# A nanobody against a bacterial DUF190 domain-containing protein

The target, a bacterial DUF190 domain-containing protein: MTGIYLKFYVHEHHQHHGILLYEWLLERAKKLGIHGGSAFRAIAGFGQHGVLHEDHFFELAGNLPVEVVFMVSDEEAAQLLELIRQEKMHIFYVKIPAEYGVSNGE

The starting nanobody, numbered sequentially rather than by an antibody scheme: QVQLVESGGGLVQPGGSLRLSCVASGFSVSESTSNWFRQAPGKEREFVAGVFNDDGSTYYADSVKGRFTVSRDDAKNTVYLQMNSLKPEDTGVYYCKRHNEARDETLWGQGTQVTVSS

In silico complex, binder last:
């Protein structure tokens, strides 16, 4: 199968509609019928403001990047991106063309 | 047997309006996220508009924003697509899709033809 590996980068404490933004993304994707998604917390990060989080030394930073990933069709990617745009959010994302499948365990 | 049935398509002049309906005998709109897609001849199917079941929020493809409005009527188990200021590039077969997240079930309609031509 072919599709898009879609990655969003959000701050772990960023909220949208009263829940964490990465949770909101996963919930919206699930409601659209996207088959799966994952959120991964960075152990350290450097981003939008050029500032390394002050507790990086102890790996306990308070607002680290969370990578939210989906394996989606072009249609599903367009749906998610349009949803984000209409929510007036500015989220860094990466689209990677991909081939994917499920391994046969036999 | 549960089916989604689209209706309301037809031939219309540029600048005209159409209202599409998507109804089912089951697969409740109140428990499902509903989406409209379209497919022009020789093109891939593309997203048009959607409405979420939990908060009723709507979202639109950039090409139709401001011209199309998606809505639902829970009593009639129906989702509508109001299409205004139609353009020739809106021509295609329009499909409705419903996804019930709790049951992990997806249903598609067979489509309704929309033709915008003078």
């Amino acid at each position: 199968m072919t599709g898009i590996y879609l990655k969003f980068y959000v701050h772990e404490h960023h909220q949208h509609h009263g829940i964490l933004l990465y949770e909101w993304l996963l919930e919206r994707a699930k409601k659209l019928g996207i088959h799966g998604g994952s959120a991964f917390r960075a152990i350290a990060g450097f981003g939008q403001h050029g500032v390394l989080h002050e507790d990086h030394f102890f790996e306990l930073a308070g607002n680290l990047p969370v990578e939210v990933v989906f394996m989606v069709s072009d249609e599903e990617a367009a749906q998610l991106l349009e949803l984000i745009r209409q929510e007036k959010m500015h989220i860094f994302y990466v689209k990677i063309p991909a081939e994917y499948g499920v391994s046969n365990g036999e | 047997q549960v089916q989604l049935v689209e209706s309301g398509g037809g031939l219309v002049q540029p600048g005209g309006s159409l209202r599409l309906s998507c109804v089912a005998s089951g697969f409740s709109v109140s428990e499902s996220t509903s989406n409209w897609f379209r497919q022009a001849p020789g093109k891939e199917r593309e997203f048009v508009a959607g409405v979420f079941n939990d908060d009723g929020s709507t979202y639109y493809a950039d090409s139709v924003k401001g011209r199309f409005t998606v809505s639902r009527d829970d009593a009639k188990n129906t989702v509508y697509l109001q299409m205004n200021s139609l353009k020739p590039e809106d021509t295609g077969v329009y499909y409705c899709k419903r996804h019930n997240e709790a049951r992990d079930e997806t249903l598609w309609g067979q489509g309704t033809q929309v033709t915008v031509s003078s």

All structures and binding changes described here were predicted by computation, and none was observed experimentally.

## CDR2 and CDR3 around the target's L32

Carrying F52W+Y59F, the binder of the first round was probably weaker than its parent, the starting design. In CDR2, W52 retained the phenylalanine's contacts with the target's R28, K31, L32 and L83, but F59 lost the tyrosine's hydrogen bond to Q79 and only grazed the surface. The binder's T33 also lost its hydrogen bond to the target's K31 backbone, and D55 its salt bridge to R28.

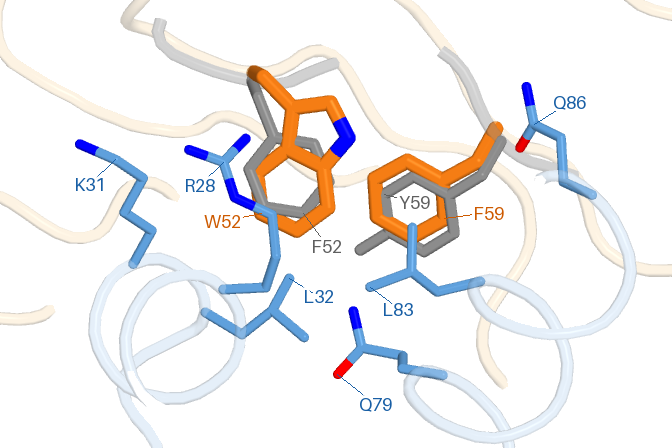
F52W+Y59F near the target's R28, K31, L32 and Q79, with old side chains gray, new ones orange and target residues blue. These views use one predicted model apiece and draw its polar contacts as dashes; some don't hold up in repeat predictions, and the text doesn't count them.

There was reason to expect that K97M, in CDR3, weakened binding. The lysine had donated a hydrogen bond to the target's L32 backbone, which methionine cannot do, and the binder's Y59 lost its bond to Q79 as well.

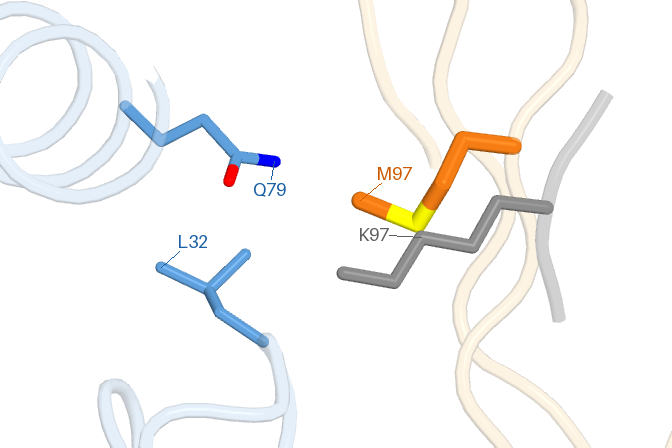
K97M beside the target's L32 and Q79.

The Y59F variant showed improved predicted binding and became the parent. Without the hydroxyl there was no hydrogen bond to the target's Q79, but the ring still lay against L32, Q79 and L83 and now reached Q86, to which the binder's T58 gained a backbone hydrogen bond. This partly hydrophobic patch apparently suited a plain ring, and the result pointed to W52 as the liability in the first round.

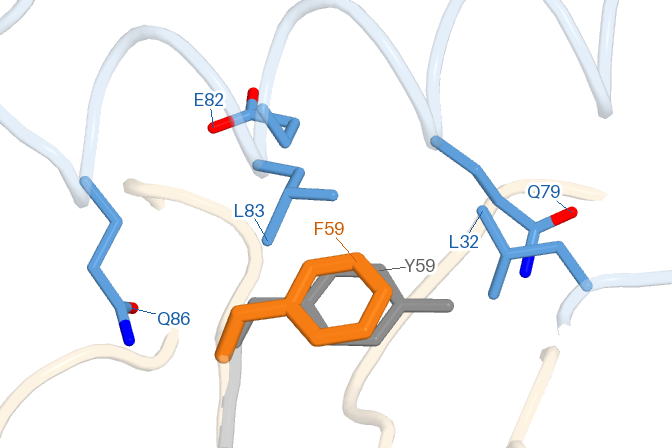
Y59F among the target's L32, Q79, L83 and Q86.

When E101Y was made in CDR3, predicted binding fell sharply. The glutamate, though near the target's acidic E27, had formed salt bridges with K30 and K31. Tyrosine rested against both lysines and hydrogen-bonded to K30, which seemed poor compensation in this parent.

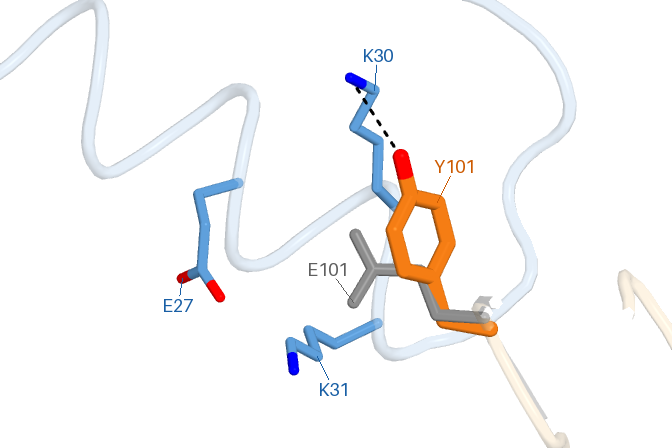
E101Y with the target's E27, K30 and K31.

In this binder, F59Y+H99F reduced computed binding. In CDR3, F99 added the target's K31 to the histidine's contacts with L32 and G33, whereas the restored Y59 held on only to L83. Undoing the earlier gain could have accounted for the decline, leaving the effect of H99F uncertain.

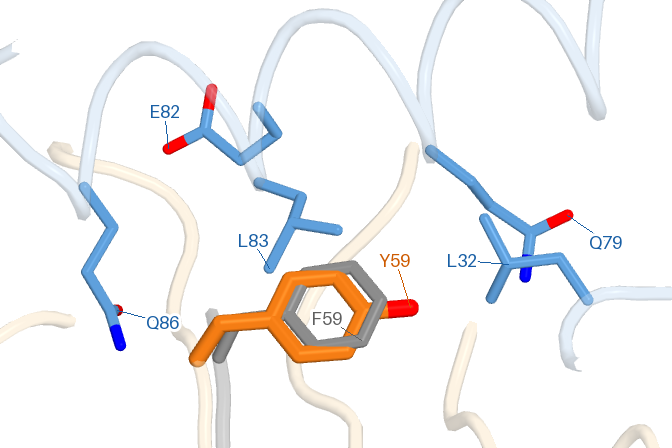
F59Y near the target's L32, Q79 and L83.

## CDR1 and CDR2 at the target's R28 and K31

T33W was likely a severe setback. This CDR1 threonine had sat against the target's K31 and hydrogen-bonded to its backbone. With tryptophan the complex could not be modelled reliably, perhaps because so large a ring had no room.

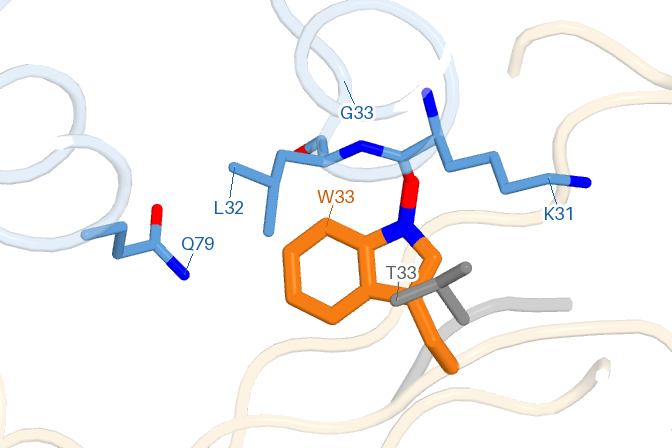
T33W with the target's K31, L32, G33 and Q79.

With D54A+D55Y, the binder was probably far weaker than the parent, and its placement again became uncertain. Both CDR2 aspartates had formed salt bridges with the target's R28, and D54 had also touched K31. Removing both charges presumably left the loop poorly matched to this basic patch.

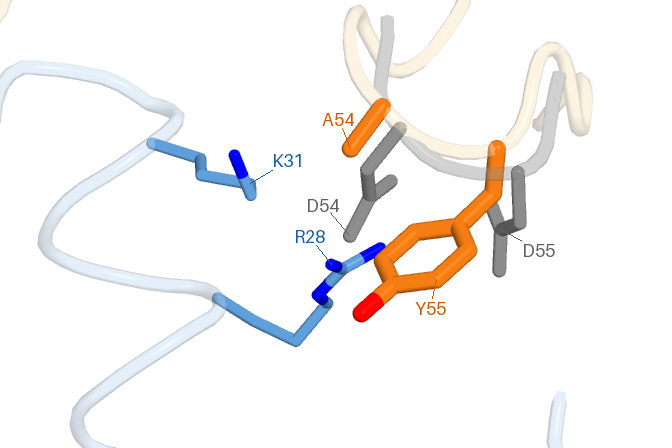
D54A+D55Y, overlaid on the parent's pose, near the target's R28 and K31.

F52Y was expected to weaken binding. Tyrosine kept all the phenylalanine's partners and even added a hydrogen bond to the target's R28 backbone. The contacts did not explain the loss, although shielding a hydroxyl from water can cost more than a new bond repays.

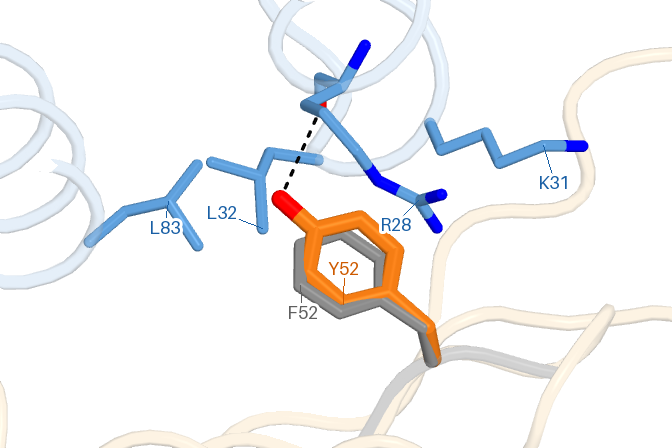
F52Y among the target's R28, K31, L32 and L83.

The N53F+E105K variant showed better modelled binding and was adopted as the parent. In CDR2, N53 had only brushed the target's K31, whereas F53 settled against it, plausibly along the lysine's hydrocarbon stem, and the binder's D54 gained a salt bridge to the same lysine. Position 105 in CDR3 made no lasting contact before or after, but a charge change can act at a distance, so neither mutation could be credited alone.

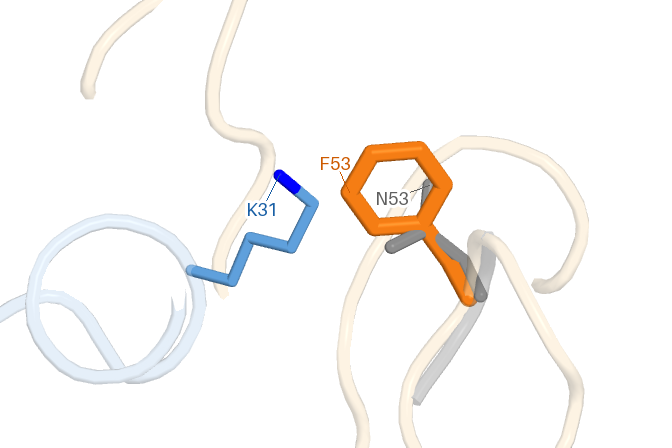
N53F beside the target's K31.

## The target's Q79 and the edges of the interface

When S57V was introduced, predicted binding stayed about level, and the parent was retained. The CDR2 serine had skimmed the target's R28, and valine added only glancing contacts with Q86 and E87. The binder's E101 lost its salt bridge to K31 without evident cost.

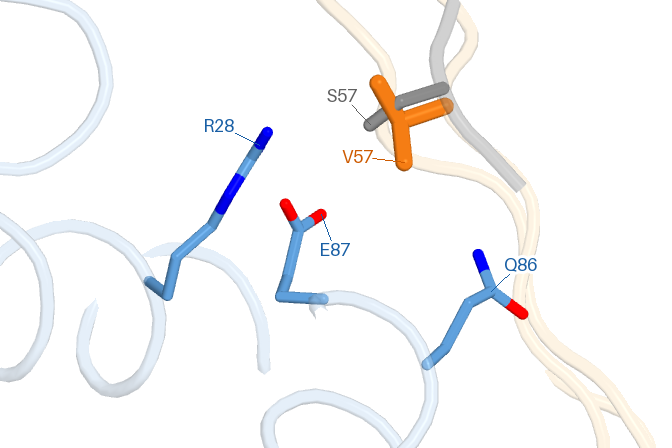
S57V near the target's R28, Q86 and E87.

N35Q, in CDR1, reduced computed binding. Glutamine preserved the hydrogen bond to the target's Q79, but the framework residues R45 and F47 lost their packing with the target's E75 and E82, respectively. The longer side chain may have nudged the framework away.

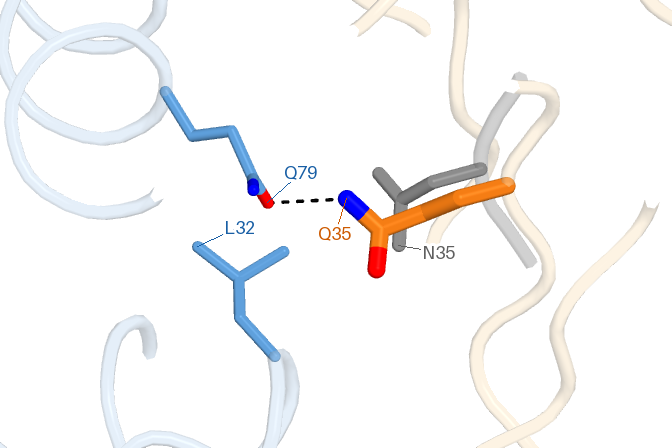
N35Q with the target's L32 and Q79.

The reversion F59Y, now on its own, was likely a step backward. It restored the hydrogen bond to the target's Q79 and kept the ring's contacts with L32, Q79 and L83. As with F52Y, an additional hydrogen bond did not make a better design.

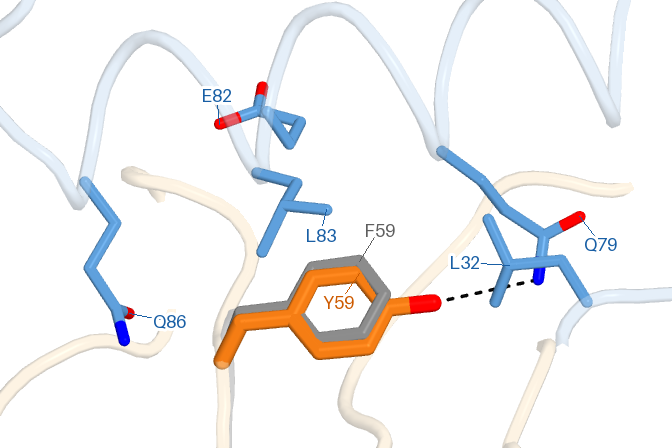
F59Y beside the target's L32, Q79 and L83.

Carrying E101Y, the current parent was probably little changed as a binder, and the mutation was set aside. Tyrosine again exchanged salt bridges for nonpolar contact with the target's K30 and K31, while the binder's K97 lost its hydrogen bond to L32. The contrast with the earlier steep loss suggested a dependence on N53F+E105K, which the contacts did not clearly explain.

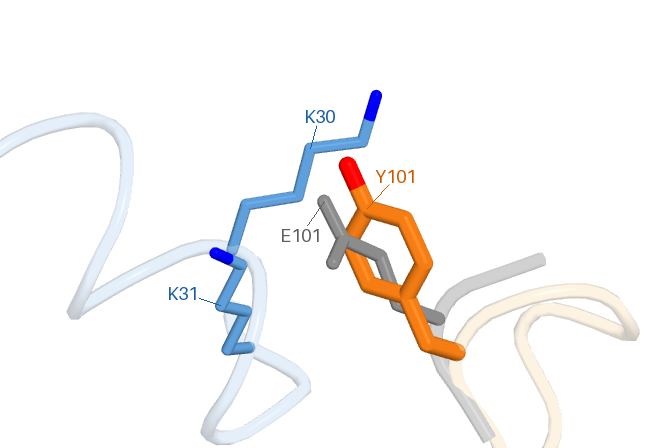
E101Y against the target's K30 and K31.

There was reason to expect much weaker binding from N35L+D54E+D55G+T58S. L35 traded the hydrogen bond to the target's Q79 for contact with L32, and S58 lost the backbone bond to Q86. E54 still paired with the target's K31, but neither it nor G55 engaged R28. Losing both salt bridges to that arginine was a plausible cause, though not an isolated one.

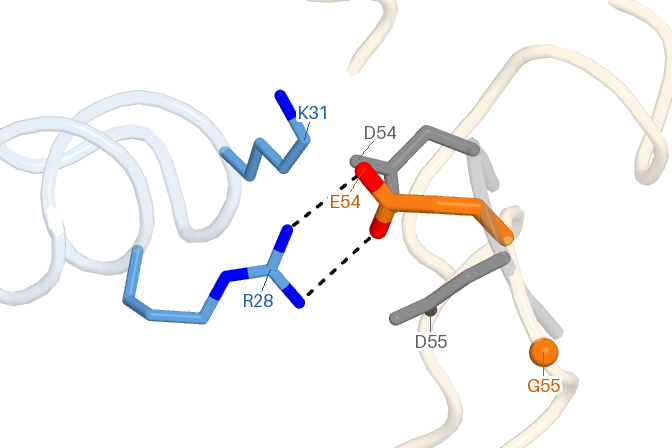
D54E+D55G near the target's R28 and K31.

The D104T variant showed essentially unchanged predicted binding and was not kept. This CDR3 aspartate had only fleetingly met the target's H35, and threonine made no stable contact, so little appeared to be at stake.

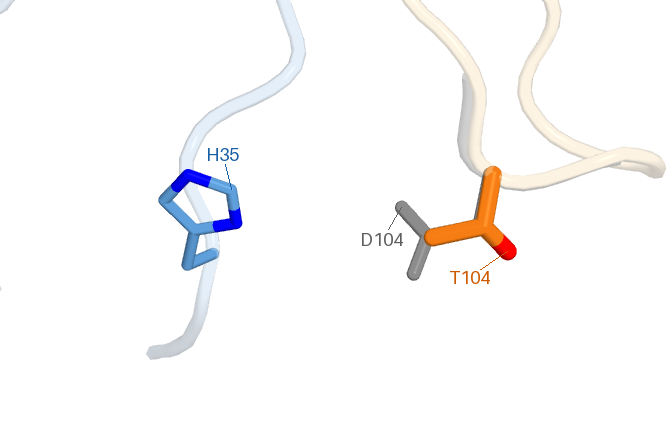
D104T near the target's H35.

## CDR2 and its neighbours across both target helices

When F53E+D55Y was made, modelled binding dropped steeply. E53 gained a salt bridge to the target's K31, but Y55 gave up the one to R28, and the binder's T58 and Y60 lost their backbone bonds to Q86. An acid at 53 apparently could not stand in for the one at 55.

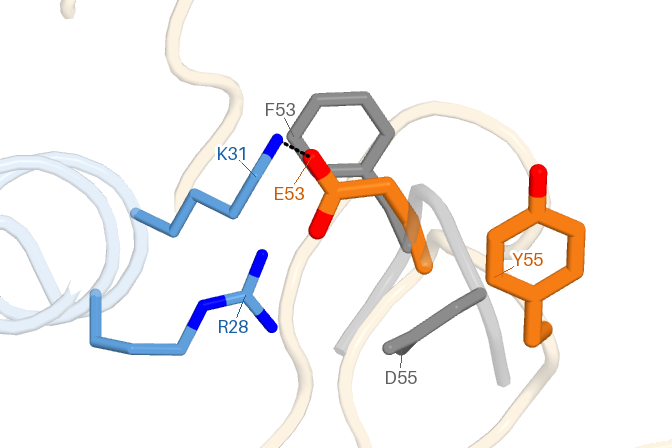
F53E+D55Y with the target's R28 and K31.

F53D+F59Y lowered predicted binding. D53 formed a salt bridge with the target's K31, but the binder's D54 lost its own, and T33 lost its hydrogen bond to that lysine's backbone. Y59 again bonded to the target's Q79, and since F59Y alone had been unfavorable, the aspartate's share was unclear.

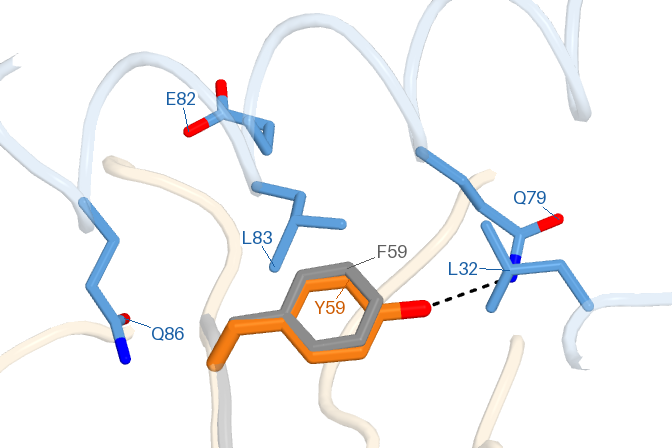
F59Y near the target's L32, Q79 and L83.

N35T+F52M+F53L+F59M was likely a major setback. T35 kept the hydrogen bond to the target's Q79 and L53 stayed against K31, but M52 lost K31 and M59 shifted from Q79 to E82. The framework's R45 lost its salt bridge to the target's E75, while K65 gained one to E82. Flexible aliphatic chains may have fitted less well than the three rings they replaced.

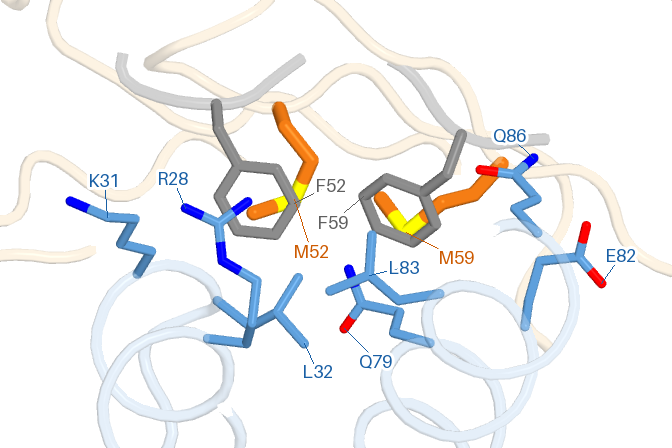
F52M+F59M among the target's R28, K31, L32, Q79, E82 and L83.

Carrying N35G+S57V+F59Y+E101Y, the binder was probably stronger than its parent, and it replaced it. G35 abandoned the hydrogen bond to the target's Q79, and the binder's K97 took it up. Y59 moved from the target's L32 toward E82 and Q86, V57 remained marginal, and Y101 lay against K30 and K31. At the target's E75, the framework's W108 gained contact as R45 lost it. The other three mutations had each been neutral or harmful in this parent, so glycine may have made room for a different fit, but N35G was never tested alone.

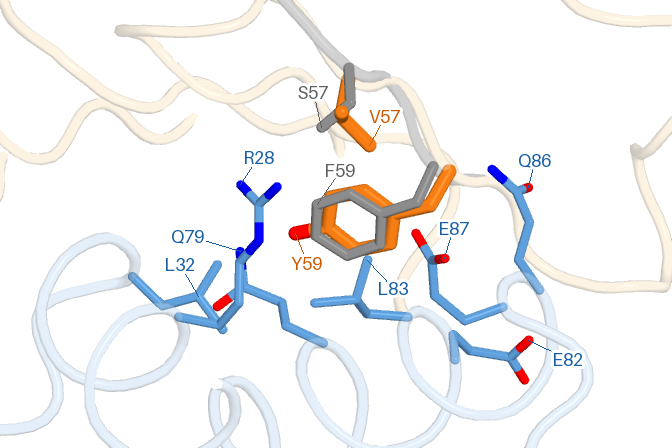
S57V+F59Y near the target's R28, Q79, E82, L83, Q86 and E87.

## The resulting interface

This last variant was the best overall, with a confidently modelled interface and far better predicted binding than the start. It carried N35G+N53F+S57V+E101Y+E105K, with position 59 back at tyrosine.

Its sequence: QVQLVESGGGLVQPGGSLRLSCVASGFSVSESTSGWFRQAPGKEREFVAGVFFDDGVTYYADSVKGRFTVSRDDAKNTVYLQMNSLKPEDTGVYYCKRHNYARDKTLWGQGTQVTVSS

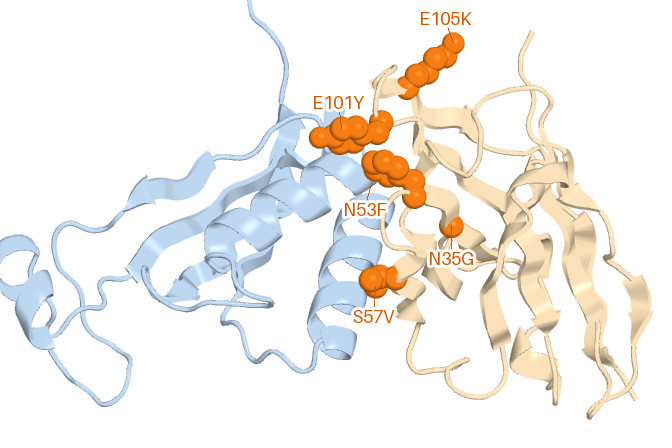
The final complex, with the target pale blue, the binder pale orange and side chains that differ from the start as orange spheres.

The predictions favored a binder that combined rings and acids over the target's R28, K30, K31, L32 and L83. Phenylalanine was preferred at binder position 52, alongside D54 and D55 for the target's K31 and R28. Every variant lacking D55 fared much worse, although each carried other mutations. The best designs also had F53 against the target's K31, a small T33 bonding to its backbone, and K97 as a hydrogen-bond donor.

Toward the target's Q79 and Q86, the predictions favored an aromatic ring at binder position 59, supported by backbone bonds from T58 and Y60. Phenylalanine was better there when N35 was present, and tyrosine featured in a gain only within the final combination. Position 101 could be glutamate or, in the later designs, tyrosine, while 57 and 104 tolerated the changes tried. The models argued against bulk at 33, glutamine at 35, larger rings at 52, methionine at 97 and leaving the target's R28 without an acidic partner, and against assuming that an extra hydrogen bond would help.